The most distinctive residue at this site is a glycine in the middle of a helix. With no side chain, it leaves a dip among the methionine, tyrosine and glutamates nearby. The target is a SiaC family regulatory phosphoprotein domain-containing protein from unclassified Bacteroidota, possibly just one domain of it, and the design is a 91-residue helical minibinder. All structures and effects here come from computation, with nothing measured at the bench.

Target sequence: MNAQIIEPTIQTPYICFDPHNNKFEISGKSLPEDADEFYKPLIKWLENYKKNPNKETNFNIKLDYYNTSSARYINTIIKVLANLSLTHKVKIFWYYREIDEDMQLMGEGYSESTGVDFELVEI

Starting binder: DEERKEFFRRLLRELIKLMINGNEEIVRLLLEEVILDRDNYRYLVQAALDVIMHSDDEEEKDAAYEILELAKEAYEKQKRRRRRRRRRRRR

Predicted complex (target, then binder):
């Protein structure tokens, strides 16, 4: 399966979905003008990845900030990963800055609500 | 604790009903009354995420997203009130 790599912009995060190198990352800022256009192909990519996934998926979510429209897709990504975790090993690394209480609480909430192996990483 | 966690689960279900029926301002006022500290905010966030992750009802999920936004506003307002009370006590 081909990797999905998108370079960051001022408004959109870095994306690296690379099964061969076992690298899965979303990082930076997510403020897309059209969140559907940016994220729907990524969701489709992840749904296809689930058909023949790696034995272990370590997924890094390192978002400095994301807006409400992006939040809906972040939720969807986490749901896709939670579904994958029923059959394969999945670990989500959720990064938050010490001063960003809201980001910390969201990661804690996702961990509790999904039961997926979350590691909350303070930076 | 478990009792407070269960309270916020039940509260969230009622807030969702209010949001669906167009009563956003009532939801805002209720959130300002109950989000008194970080723990209450945390329990509300967890309850809303449980709905978002497990519900098949798009209207219910949309309401939960809106409630999360209102809860964040209420919590930021509560943090400003705590800072003001600390300043008054130091004087």
């Amino acid at each position: 399966m081909n990797a999905q790599i998108i370079e960051p912009t001022i408004q959109t995060p870095y994306i690296c979905f690379d099964p061969h190198n076992n690298k899965f990352e979303i990082s930076g800022k997510s403020l897309p003008e059209d969140a559907d256009e940016f994220y729907k192909p990524l969701i489709k990519w992840l749904e296809n990845y689930k058909k023949n996934p790696n034995k272990e998926t370590n997924f890094n979510i390192k978002l400095d900030y994301y807006n409400t429209s992006s939040a809906r897709y972040i939720n969807t990504i986490i749901k896709v990963l939670a579904n994958l975790s029923l059959t394969h090993k999945v670990k989500i690394f959720w990064y938050y800055r010490e001063i960003d209480e809201d980001m910390q609480l969201m990661g804690e909430g996702y961990s509790e609500s999904t039961g997926v192996d979350f590691e909350l990483v303070e930076i | 604790d478990e009792e407070r966690k269960e309270f916020f689960r039940r509260l969230l279900r009622e807030l969702i009903k209010l949001m669906i029926n167009g009563n956003e301002e009532i939801v805002r006022l209720l959130l300002e009354e109950v989000i008194l500290d970080r723990d209450n905010y945390r329990y509300l966030v967890q309850a809303a995420l449980d709905v978002i992750m497990h519900s098949d009802d798009e209207e219910e999920k949309d309401a939960a997203y809106e409630i999360l936004e209102l809860a964040k506003e209420a919590y930021e307002k509560q943090k400003r009130r705590r800072r003001r009370r600390r300043r008054r006590r130091r004087r």

Each step swaps one or two binder residues in the parent sequence, meaning the best design so far.

## Step 1: L68M

L68, on binder helix 4, has no steady target contact. What L68M does to predicted binding is essentially nothing. The methionine only grazes target M106, probably too lightly to matter, so the parent keeps leucine.

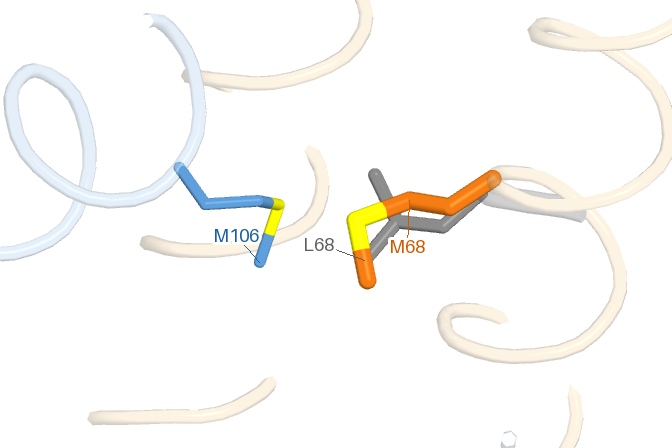
L68M beside target M106, with the old side chain gray, the new one orange and target residues blue. In every panel, a dashed line is a polar contact in that particular model; the text follows the consensus of the predictions, so the two can differ.

## Step 2: F8M and D50N

F8 on helix 1 makes no steady contact, while D50 on helix 3 rests against target S113. Together the swaps are expected to raise affinity, and both are kept. M8 stays off the interface and N50 just brushes S113. Shedding a negative charge near an acidic target helix may help, but neither swap is tested alone.

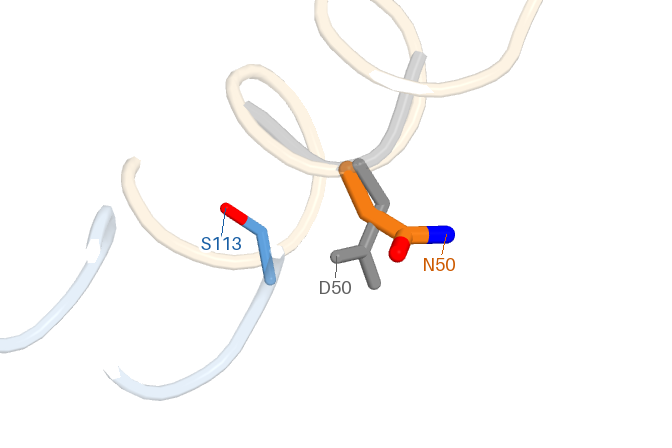
D50N beside target S113.

## Step 3: R38V

R38 on helix 3 lies against target E101 and forms a salt bridge with it. In a word, the prediction for R38V is better, and it joins the parent. Valine makes only light contact with target E101 and L105, but binder R42 gains a salt bridge to target E108. Perhaps removing one arginine lets its neighbor settle into a better pairing.

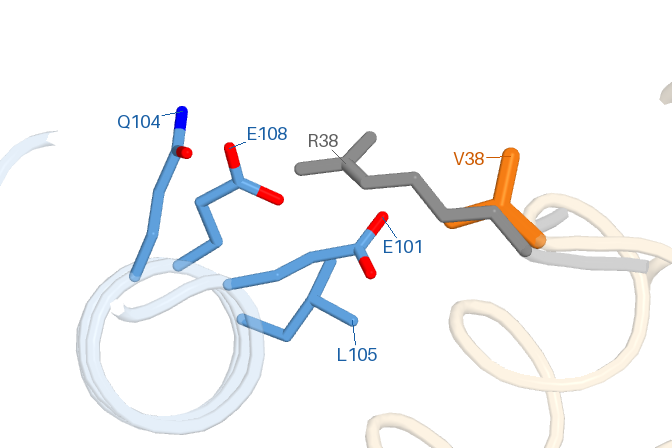
R38V with target E101, Q104, L105 and E108.

## Step 4: R42S and K72D

R42 leans on target L105 and pairs with E108, while K72 on helix 4 touches and pairs with target D102. This variant sharply reduces predicted binding, and no reliable bound arrangement emerges. Removing both salt bridges and putting an aspartate opposite D102 is a plausible cause, though the blame can't be divided.

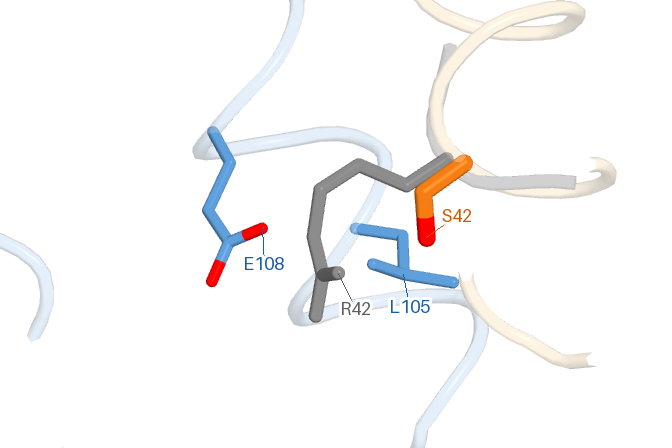
R42S, laid onto the earlier design's pose, with target L105 and E108.

## Step 5: I52Y and K61S

I52 on helix 3 touches target N75, and its backbone hydrogen-bonds to target K79. K61 on helix 4 sits near that same positively charged lysine. The pair is expected to lower affinity and is dropped. Y52 lies against target R72 and N75, S61 loses touch, and binder M53 leaves target S113 and T114. The bulky ring may be disturbing its neighbors, but the serine could also contribute.

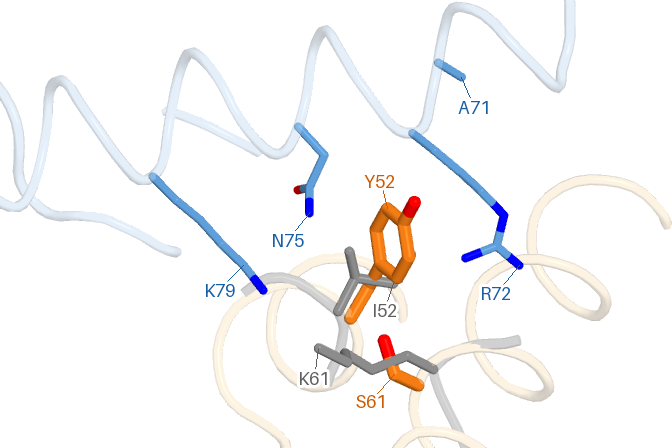
I52Y and K61S with target A71, R72, N75 and K79.

## Step 6: K5R and R42K

K5 on helix 1 forms a salt bridge with target E112, and R42 has its contacts with target L105 and E108. The computed verdict is worse, so the parent stands. K42 still touches L105, but both salt bridges disappear. Keeping the charge seems insufficient when the side chain's reach and shape change.

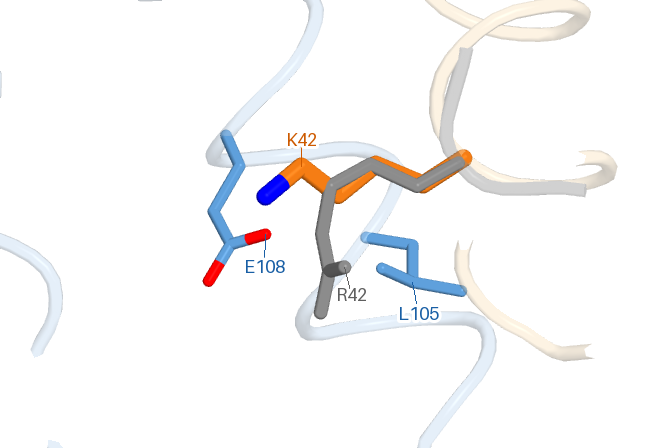
R42K with target L105 and E108.

## Step 7: Q46K

Q46 on helix 3 skims target G109 and E112. Relative to the parent, Q46K reduces predicted binding and is discarded. The lysine looks attractive, touching target L105 and bridging to both E108 and E112, but binder K5 loses its own bridge to E112. The lysines may be competing for one partner.

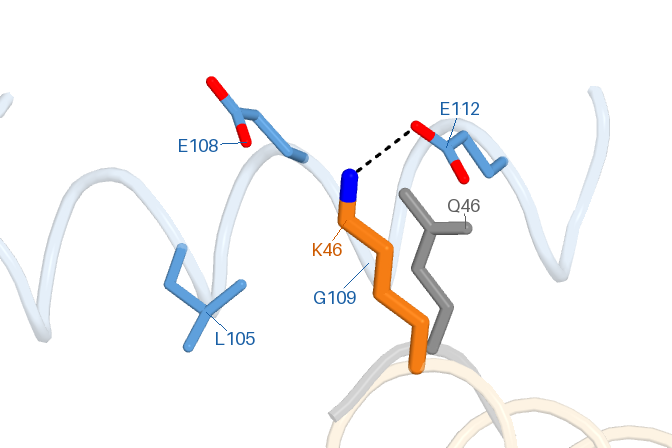
Q46K with target L105, E108, G109 and E112.

## Step 8: K5L and L49A

K5 pairs with target E112, and L49 on helix 3 nestles against target M106, G109 and Y110. These swaps are expected to lower affinity drastically, and the model finds no convincing complex. Alanine probably leaves the dip over G109 unfilled, although the lysine's charge disappears at the same time.

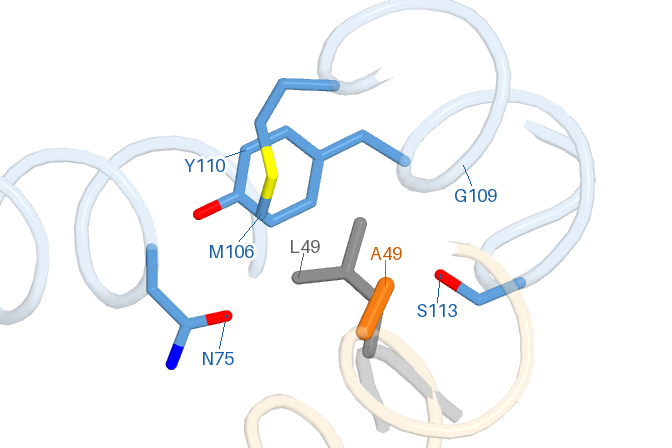
L49A with target N75, M106, G109, Y110 and S113.

## Step 9: Q46K and K61I

Q46 lightly contacts target G109 and E112, and K61 is close to target K79. I'd sum up this prediction as neutral, so neither swap is kept. K46 again bridges to E108 and E112 while binder K5 loses its bridge, and I61 grazes K79. Since Q46K alone fares worse, K61I appears to compensate, possibly by relieving charge repulsion.

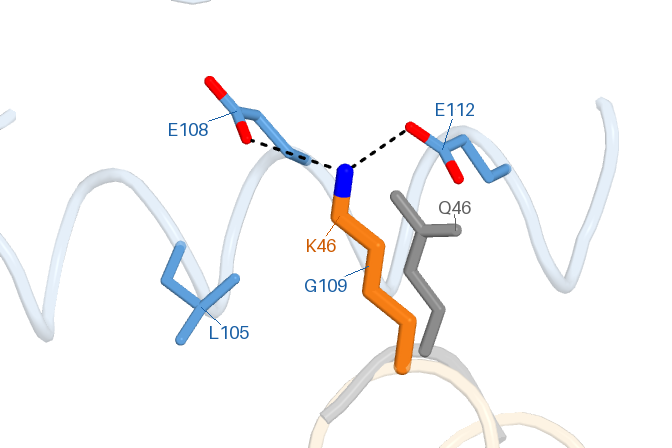
Q46K with target L105, E108, G109 and E112.

## Step 10: L49S

L49 covers target M106, G109 and Y110. Changing it to serine cuts predicted binding severely, leaving no dependable docked structure. This single swap isolates the position, and a small polar side chain presumably cannot replace leucine on that nonpolar patch.

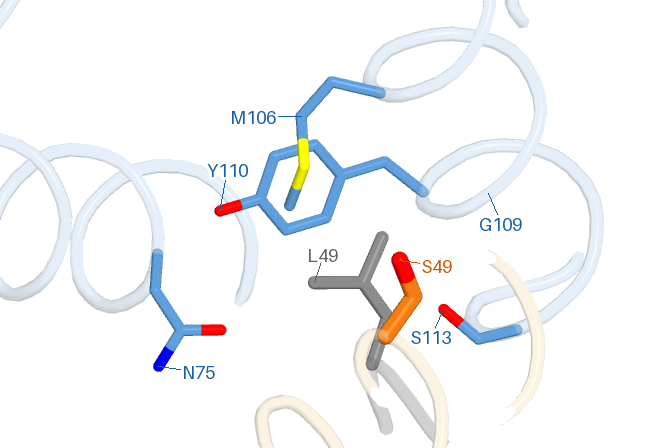
L49S with target N75, M106, G109, Y110 and S113.

## Step 11: M53S and H54T

On helix 3, M53 spreads across target N75, K79, Y110, S113 and T114, and H54 hydrogen-bonds to the S113 backbone. The pair is expected to weaken binding greatly and is rejected. S53 offers only a backbone hydrogen bond to target K79, and T54 has no lasting contact. A new hydrogen bond from binder Q46 to target E112 apparently cannot make up for so much lost packing.

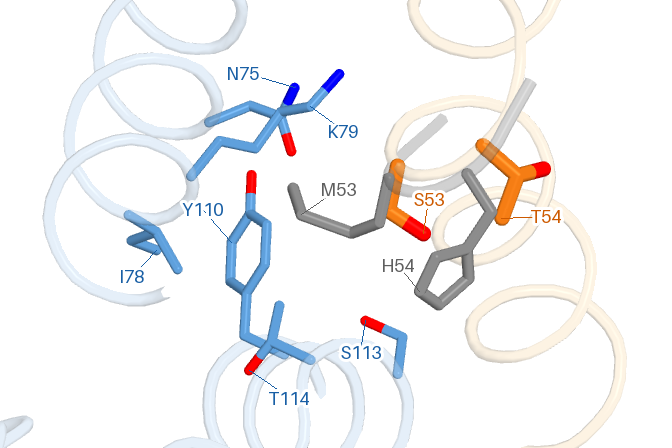
M53S and H54T with target N75, I78, K79, Y110, S113 and T114.

## Step 12: K72M

Binder K72 lies against target D102 and forms a salt bridge with it. The one-word forecast for K72M is worse, so lysine stays. Methionine turns to target M106 instead. Because it is similar in length but uncharged, the loss points to the value of the salt bridge.

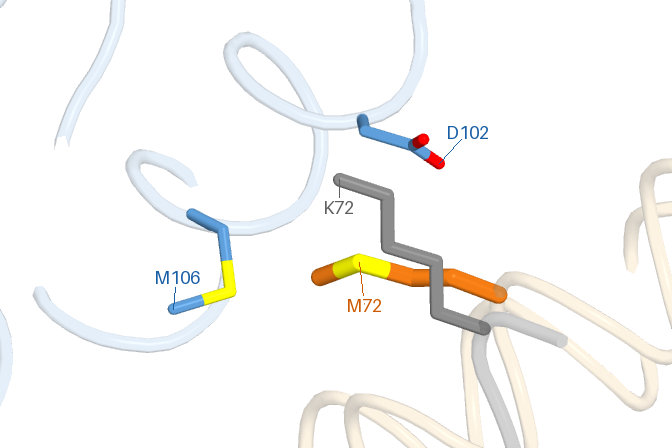
K72M with target D102 and M106.

## Step 13: L49G

L49 sits on the patch formed by target M106, G109 and Y110. The glycine variant reduces predicted binding dramatically, with no trustworthy complex. Glycine can destabilize a helix, but serine fares badly here too, so the missing hydrophobic bulk is the likelier common cause.

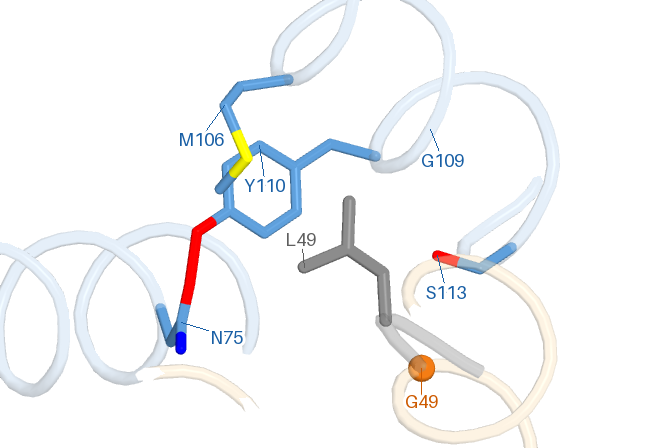
L49G with target N75, M106, G109, Y110 and S113.

## Step 14: D62E and K72L

On helix 4, D62 pairs with target R72, and binder K72 pairs with target D102. These swaps are expected to lower affinity and are not carried forward. E62 preserves its salt bridge, whereas L72 touches D102 without a charge to offer. That fits the K72M result, although D62E may share responsibility.

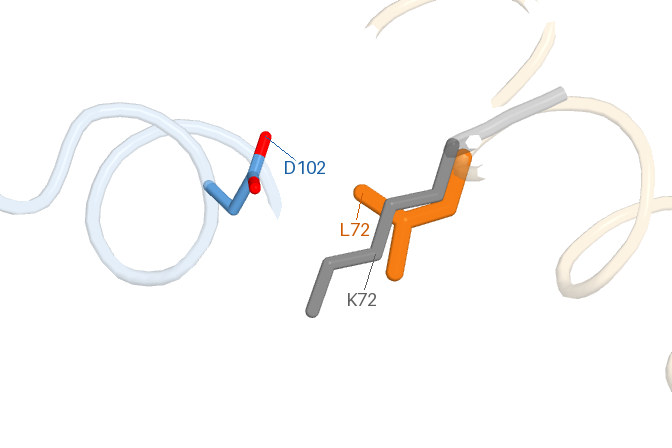
K72L beside target D102.

## Step 15: E76H

E76 on helix 4 sits near target D102, acid beside acid. In a word, E76H is predicted to be better, and it enters the parent. Histidine rests against D102 and hydrogen-bonds to it, while binder V45 gains contact with target M106. Trading repulsion for a hydrogen bond probably outweighs the contacts that binder I52 and M53 give up.

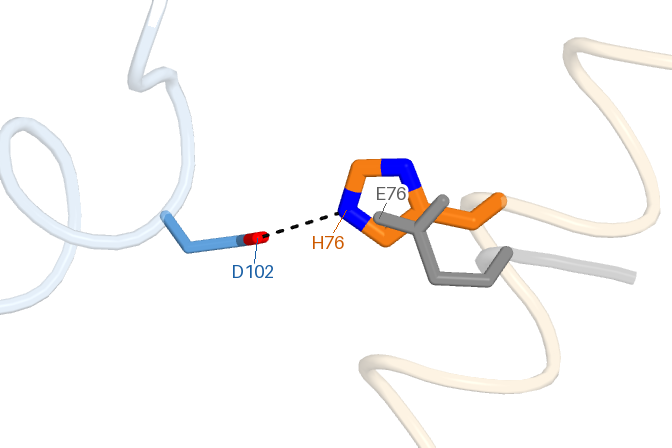
E76H beside target D102.

## Step 16: Y65E

Y65 on helix 4 lies across target A71 and R72. Y65E does essentially nothing to predicted binding, and the parent is unchanged. The glutamate just reaches target N75, which binder M53 also touches again. The ring's packing therefore seems dispensable.

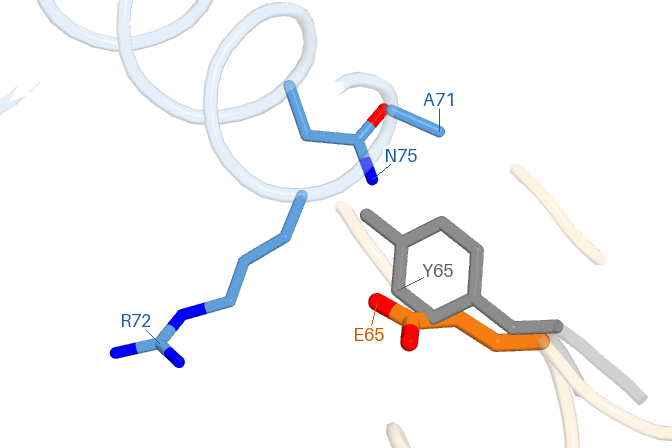
Y65E with target A71, R72 and N75.

## Step 17: R4M and Y65E

R4 on helix 1 has no steady target contact, and Y65 rests on target A71 and R72. The pair is expected to leave affinity about the same, so neither is adopted. M4 stays clear of the target, while E65 hydrogen-bonds to target N75, with no evident net gain.

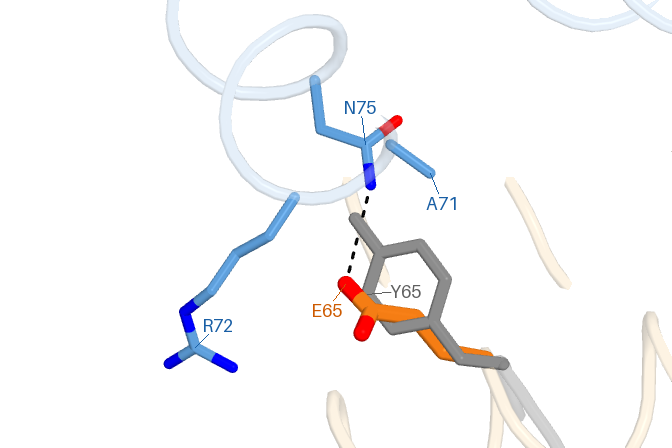
Y65E, from the double swap, with target A71, R72 and N75.

## The overall best

The best design is the step 15 parent, carrying F8M, R38V, D50N and E76H. It is predicted to bind far better than the start, with a confidently modelled interface.

Final binder: DEERKEFMRRLLRELIKLMINGNEEIVRLLLEEVILDVDNYRYLVQAALNVIMHSDDEEEKDAAYEILELAKEAYHKQKRRRRRRRRRRRR

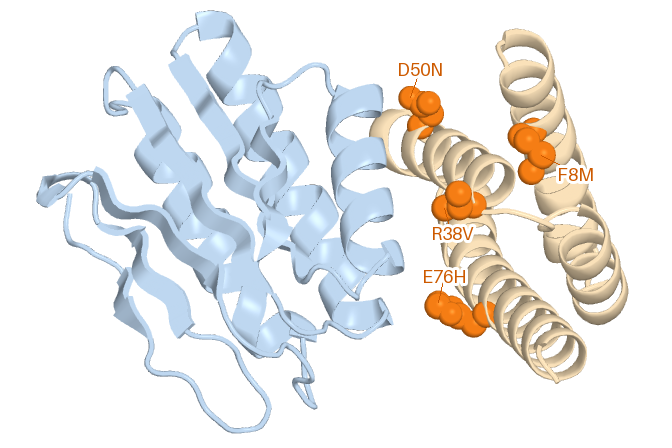
The final complex, with the target pale blue, the binder pale orange and side chains that differ from the start as orange spheres.

## What this target wants

Above all, the predictions favor a sizeable hydrophobic side chain at binder position 49, where leucine covers target M106, G109 and Y110. Beside it, they favor keeping the long nonpolar M53 and the hydrogen-bonding H54, though those two are only tested together.

Around that core, they favor well-placed partners for the target's acids. Binder K72 and H76 both engage target D102, with the clearest evidence behind them. Binder R42 with target E108, and binder K5 with target E112, have support only from double swaps. Binder D62 with target R72, and binder Y75 and K79 with target E101, are modelled contacts whose importance is not isolated. Binder positions 65 and 68 tolerate the swaps tried, and position 38 does better with valine than arginine.

The predictions argue against small residues at binder position 49, losing the charge at 72, and placing an acid near target D102. They also caution against adding a lysine at 46 on its own, since a design can gain salt bridges and still be expected to bind less well.